The target is an immunoglobulin domain-containing protein from Otophysi, represented by this sequence: MKILLIFTLCLISDGGASKKVTGYSGGGVLIKCKYDTEYREKQKYFCKGSVPGCSDQIKTGAKNEWINSGRFSLFDDTKSAEFSVMIRELTVEDTGTYHCGVDISWGNDIYTPVELKVKEGE

The starting binder is a nanobody, numbered sequentially along its chain: QVQLQESGGGLVQAGGSLRLSCTTSGRTSSLYILSWFRQAPGEEREFVGAIFWSDGSAYYADSVKGRFTISRDNAKNTFYLQMNSLKTEDTAVYYCAAFARDADSDDDTFLLYWGQGTQVTVSS

Every structure and outcome here is a computed prediction, with no measurement behind it.

Q: Thr109, in the binder's CDR3, only grazes the target's Lys20, Val21, Thr22 and Leu30. Is T109Q expected to improve, impair or maintain binding?

A: It is expected to impair binding, so the starting sequence remains the working design. The candidate cannot be placed reliably on the target. Glutamine may be too long and polar to sit beside Val21 and Leu30.

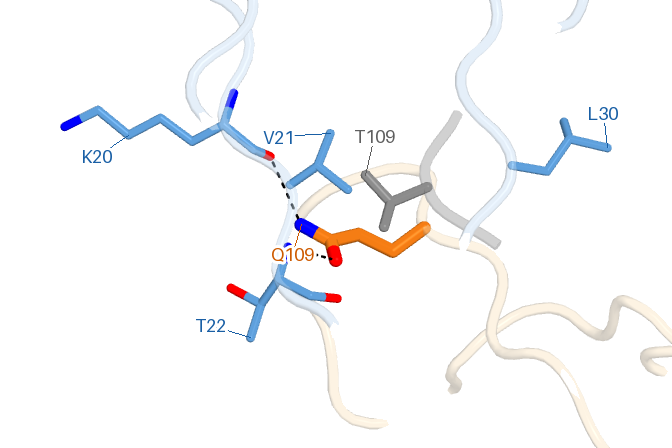
T109Q is shown with the old side chain in gray, the new one in orange, and target Lys20, Val21, Thr22 and Leu30 in blue. In every panel, a dashed line is a polar contact in that particular model; the discussion ignores those that don't recur across predictions.

Q: Tyr59, in CDR2, rests against target Asn64 and Phe75. Is the Y59L candidate predicted to gain or lose affinity?

A: It is predicted to lose a great deal, and Tyr59 stays. No dependable binding geometry emerges. Leucine is shorter and wholly nonpolar, and probably cannot serve both an aromatic and a polar neighbor.

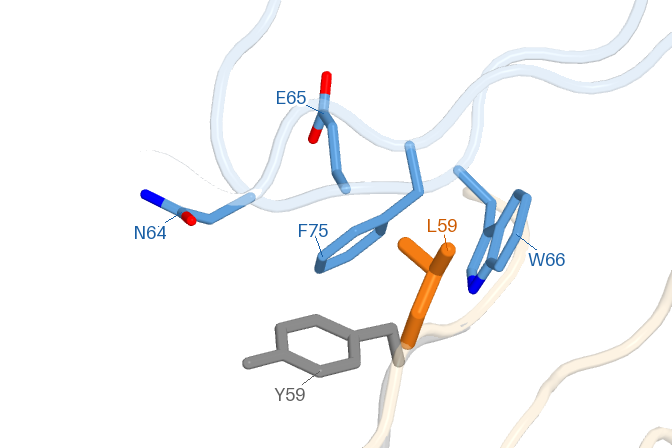
Y59L is laid onto the earlier design's pose, beside target Asn64, Glu65, Trp66 and Phe75.

Q: Back in CDR3, Thr109 lies loosely against target Val21 and its neighbors. In which direction does T109V shift predicted affinity?

A: Upward, and the change joins the working design. Val109 packs against Val21, while binder Asp108 gains a backbone hydrogen bond with target Lys32 and a salt bridge with target Lys34. Valine keeps threonine's branched shape but trades the hydroxyl for a methyl, which plausibly suits this nonpolar spot and settles the loop.

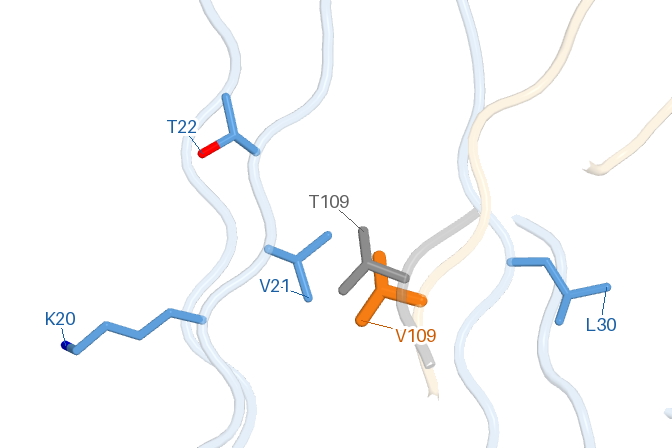
T109V is shown among target Lys20, Val21, Thr22 and Leu30.

Q: Phe99, in CDR3, covers the target's Val29, Leu30 and Met86. Does F99L gain or lose predicted affinity compared with the working design?

A: It loses heavily in the prediction and is set aside. Its position on the target is uncertain. Leucine is hydrophobic too, so this patch may need the breadth and flatness of a ring.

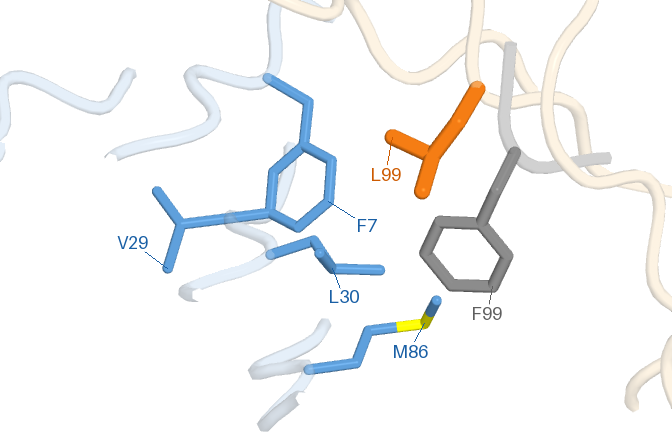
F99L is shown near target Val29, Leu30 and Met86.

Q: In the working design, binder Tyr59 touches target Asn64, Trp66 and Phe75. Should we expect Y59F to improve, impair or maintain binding?

A: We should expect it to impair binding severely, so tyrosine is kept. There is no trustworthy pose to inspect, but only the hydroxyl has been removed, which suggests that a polar tip matters here.

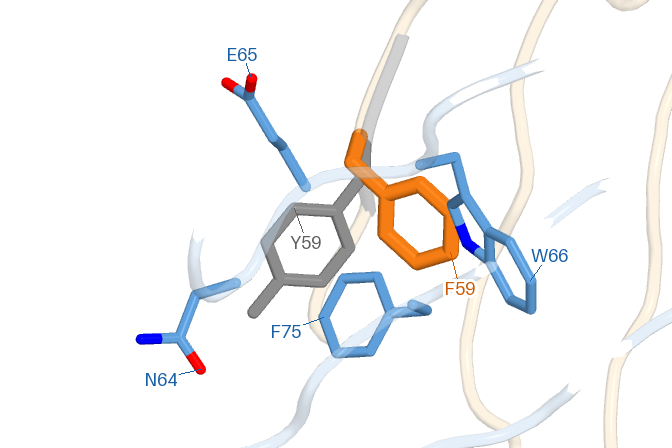
Y59F is overlaid on the earlier design's pose, with target Asn64, Glu65, Trp66 and Phe75.

Q: Asp108, in CDR3, forms salt bridges with target Lys19 and Lys34, and meets target Lys32 through packing and a backbone hydrogen bond. Is D108S expected to gain or lose affinity?

A: It is expected to lose affinity, and Asp108 remains. Serine keeps the Lys32 contacts and hydrogen-bonds to Lys19, but cannot form salt bridges. Elsewhere, binder Ala50, Tyr59 and Trp114 lose their packing against target Trp66, Asn64 and Arg88, respectively. A negative charge probably suits this cluster of lysines better.

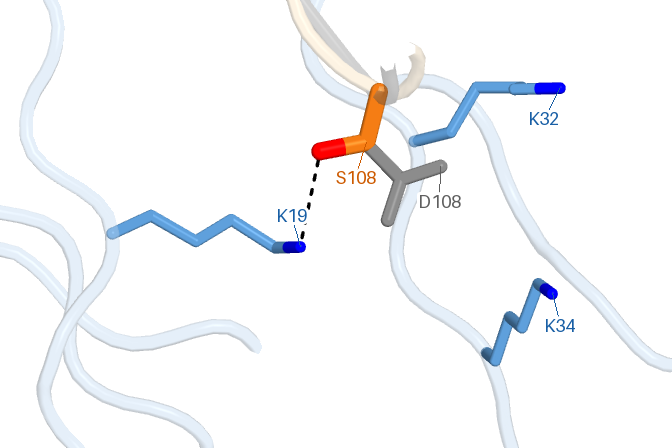
D108S is shown with target Lys19, Lys32 and Lys34.

Q: Phe110, in CDR3, lies against target Leu30 and Lys32 and pairs its backbone with that of Leu30. Which way does F110S move predicted affinity?

A: Sharply downward, so the change is dropped. No convincing complex is obtained. Serine has the same backbone groups to offer, so the likely cost is the ring's packing, which may also hold that backbone in place.

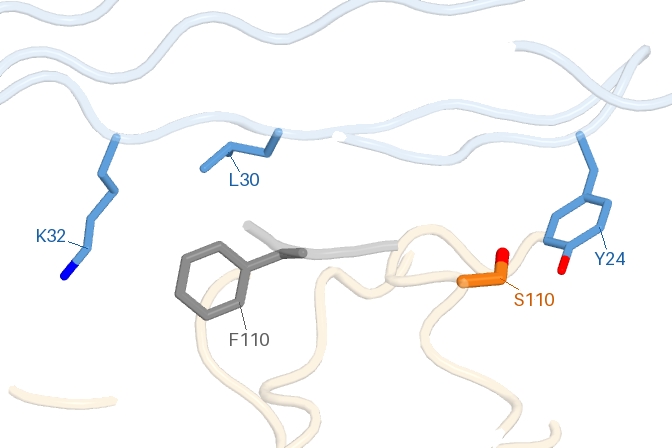
F110S is laid onto the earlier design's pose, near target Tyr24, Leu30 and Lys32.

Q: Leu111, in CDR3, makes only glancing contact with target Thr22, Gly28 and Val29. Compared with the working design, does L111W gain or lose modelled affinity?

A: It loses much of its modelled affinity, and leucine stays. The candidate has no well-defined placement. Light contact need not mean spare room, and the bulky indole may crowd the target's strands.

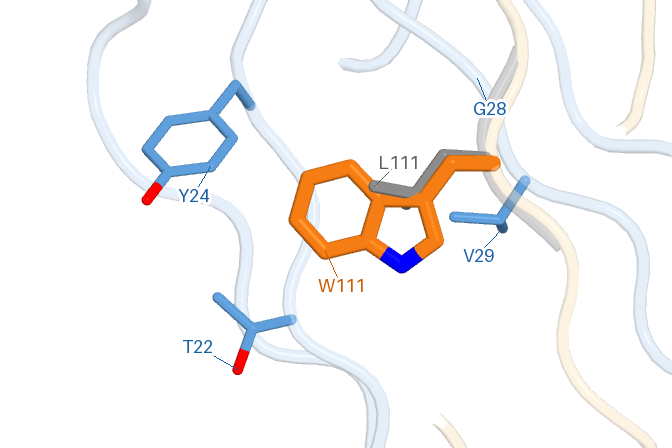
L111W is shown beside target Thr22, Tyr24, Gly28 and Val29.

Q: Ile33, in CDR1, leans on target Trp66. Is I33L predicted to improve, impair or maintain binding?

A: It is predicted to improve binding greatly and is carried forward. Leu33 still meets Trp66, and binder Trp114 loses contact with target Arg88, so the contacts do not explain the gain. Moving the side chain's branch farther from the backbone may allow a more comfortable fit.

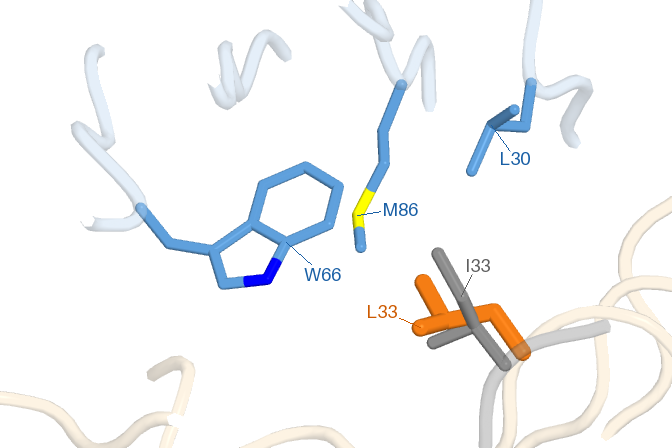
I33L is shown with target Leu30, Trp66 and Met86.

Q: Ser105, in CDR3, just brushes target Thr22. Would we expect the S105Q candidate to gain or lose affinity?

A: We would expect a gain, and Gln105 enters the working design. It packs against Thr22 and hydrogen-bonds to that residue's backbone, although the salt bridge from binder Lys65 to target Glu65 disappears. The longer side chain seems to reach a partner that serine cannot.

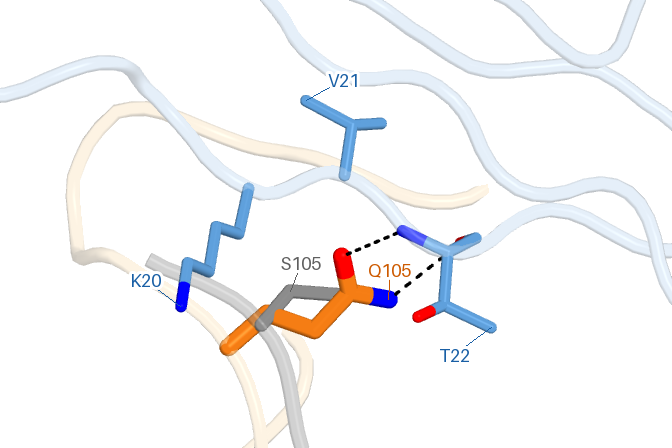
S105Q is shown next to target Lys20, Val21 and Thr22.

Q: Binder Gln105 now has both packing and a hydrogen bond with target Thr22. In which direction does Q105F shift computed affinity?

A: Downward, so glutamine is retained. Phenylalanine still rests on Thr22, but the hydrogen bond is gone. That suggests the polar amide contributes something that bulk alone does not.

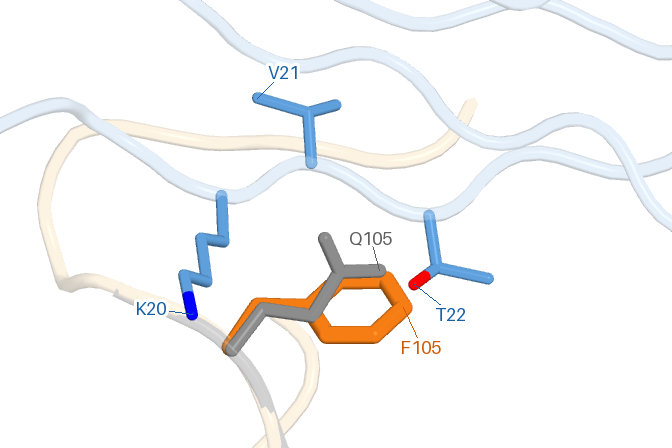
Q105F is shown next to target Lys20, Val21 and Thr22.

Q: Leu31, in CDR1, has no consistent contact with the target. Does L31I gain or lose predicted affinity against the working design?

A: Neither; predicted affinity is about the same, and Leu31 stays. Isoleucine makes no lasting contact either, which probably explains the tolerance. The salt bridge from binder Lys65 to target Glu65 returns without evident benefit.

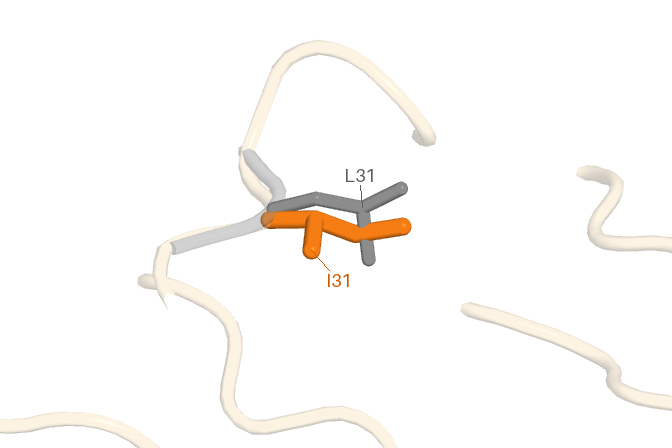
L31I is shown with no target residue close enough to draw.

Q: Binder Phe110 still packs against target Leu30 and Lys32, with a backbone hydrogen bond to Leu30. Is F110N expected to improve, impair or maintain binding?

A: It is expected to impair binding greatly and is not adopted. How this candidate would sit is unresolved. Asparagine, like serine, is smaller and polar, and presumably cannot cover Leu30 and the hydrocarbon stem of Lys32.

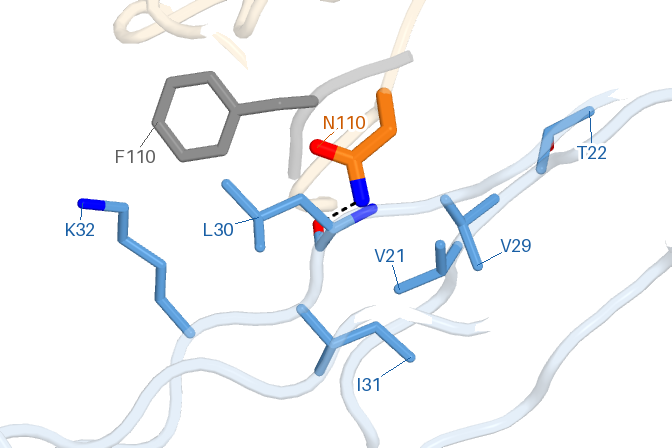
F110N is shown with target residues including Val29, Leu30, Ile31 and Lys32.

Q: Tyr59 of the binder currently contacts target Asn64 and Phe75. Is Y59R predicted to gain or lose affinity?

A: Neither; affinity is predicted to hold roughly steady, and the working design keeps tyrosine. Arginine packs against target Trp66 and Phe75 and hydrogen-bonds to the Asn64 backbone, while binder Lys65 regains its salt bridge with target Glu65. Unlike leucine and phenylalanine, tyrosine and arginine both combine a long reach with a polar end, which may be what this site needs.

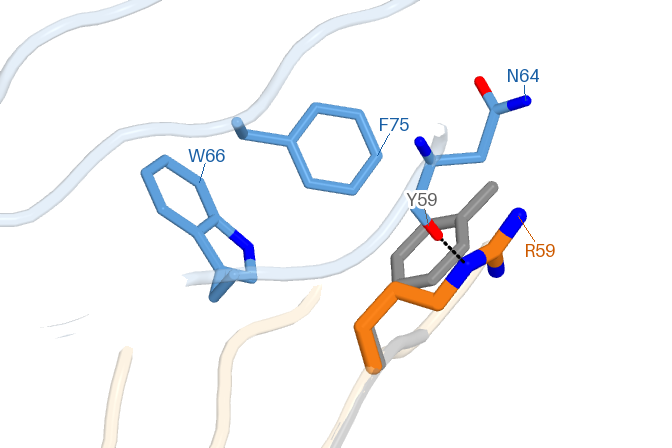
Y59R is shown among target Asn64, Trp66 and Phe75.

Q: Binder Phe99 spans target Val29, Leu30 and Met86. Which way does F99Q move predicted affinity?

A: Downward, and Phe99 stays. Glutamine keeps only the contact with Leu30. Yet the predicted loss is milder than it is for leucine in its own comparison, so hydrophobicity alone is an unlikely explanation. Both probably miss the ring's coverage, though the contacts do not say why leucine fares worse.

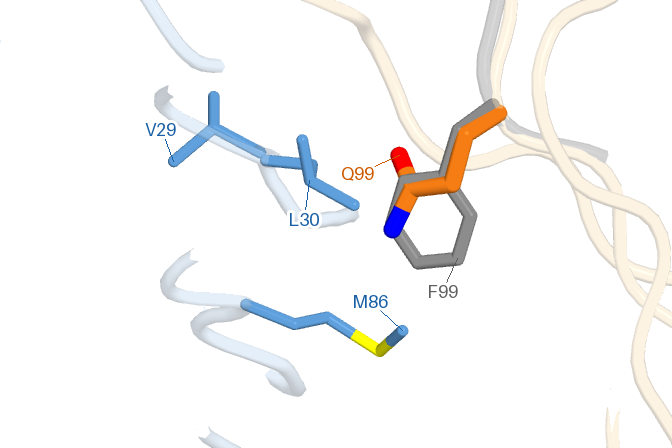
F99Q is shown against target Val29, Leu30 and Met86.

Q: Tyr32, in CDR1, sits against target Leu30 and Lys32. Does Y32W gain or lose modelled affinity relative to the working design?

A: Neither; modelled affinity is largely conserved, and the change is not taken up. Tryptophan touches the same residues. Either aromatic side chain appears to cover this surface adequately.

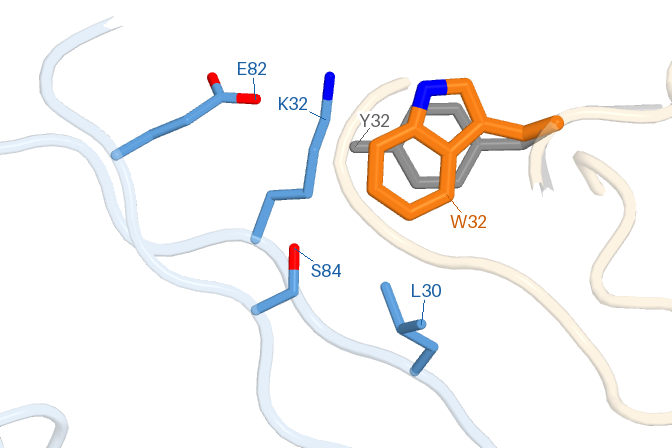
Y32W is shown with target Leu30, Lys32, Glu82 and Ser84.

Q: Leu112, in CDR3, packs against target Gly28, and their backbones share a hydrogen bond. Is L112M predicted to improve, impair or maintain binding?

A: It is predicted to maintain binding, and Leu112 remains. Methionine preserves both interactions and also reaches target Arg88, with no clear advantage. The backbone pairing may matter more than which of these nonpolar side chains accompanies it.

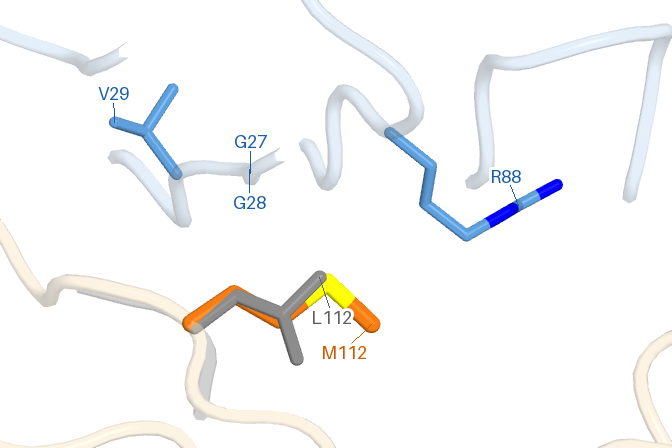
L112M is shown beside target Gly27, Gly28, Val29 and Arg88.

The best design overall carries I33L, S105Q and T109V. It is predicted to bind far better than the starting nanobody, and its interface is modelled with confidence.

Its sequence is: QVQLQESGGGLVQAGGSLRLSCTTSGRTSSLYLLSWFRQAPGEEREFVGAIFWSDGSAYYADSVKGRFTISRDNAKNTFYLQMNSLKTEDTAVYYCAAFARDADQDDDVFLLYWGQGTQVTVSS

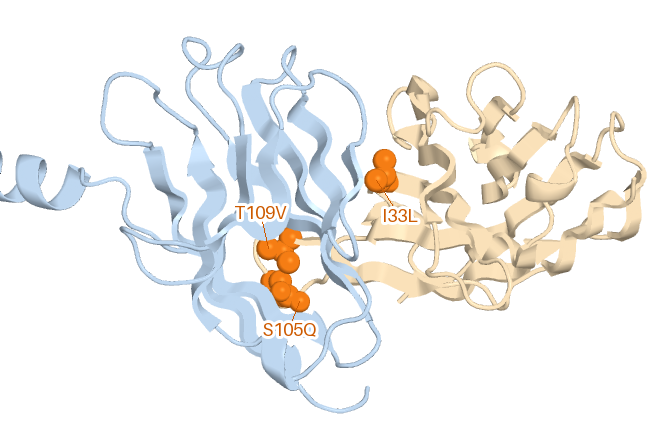
The whole final complex shows the target in pale blue and the binder in pale orange, with side chains that differ from the start as orange spheres.

So what does this target want from a binder? The predictions favor a CDR3 that runs alongside a target strand, with binder Asp108, Phe110 and Leu112 pairing their backbones with target Lys32, Leu30 and Gly28. Along that loop, they favor a negative charge at 108 facing the lysines, a compact nonpolar valine at 109, and a glutamine at 105 that can reach the backbone of target Thr22. Aromatic rings at binder positions 99 and 110 cover the surface around target Leu30, joined by either tyrosine or tryptophan at 32.

Around target Trp66 and Phe75, the predictions favor leucine over isoleucine at binder position 33, and a long side chain with a polar tip, tyrosine or arginine, at 59. Binder Phe37, Phe47 and Phe52 also touch the target, though no candidate tests them.

The predictions argue against giving up the binder's rings at 99 and 110, removing the charge at 108, or putting a purely nonpolar side chain at 59 or 105. They also disfavor glutamine at 109 and tryptophan at 111, where the target appears to prefer more compact side chains.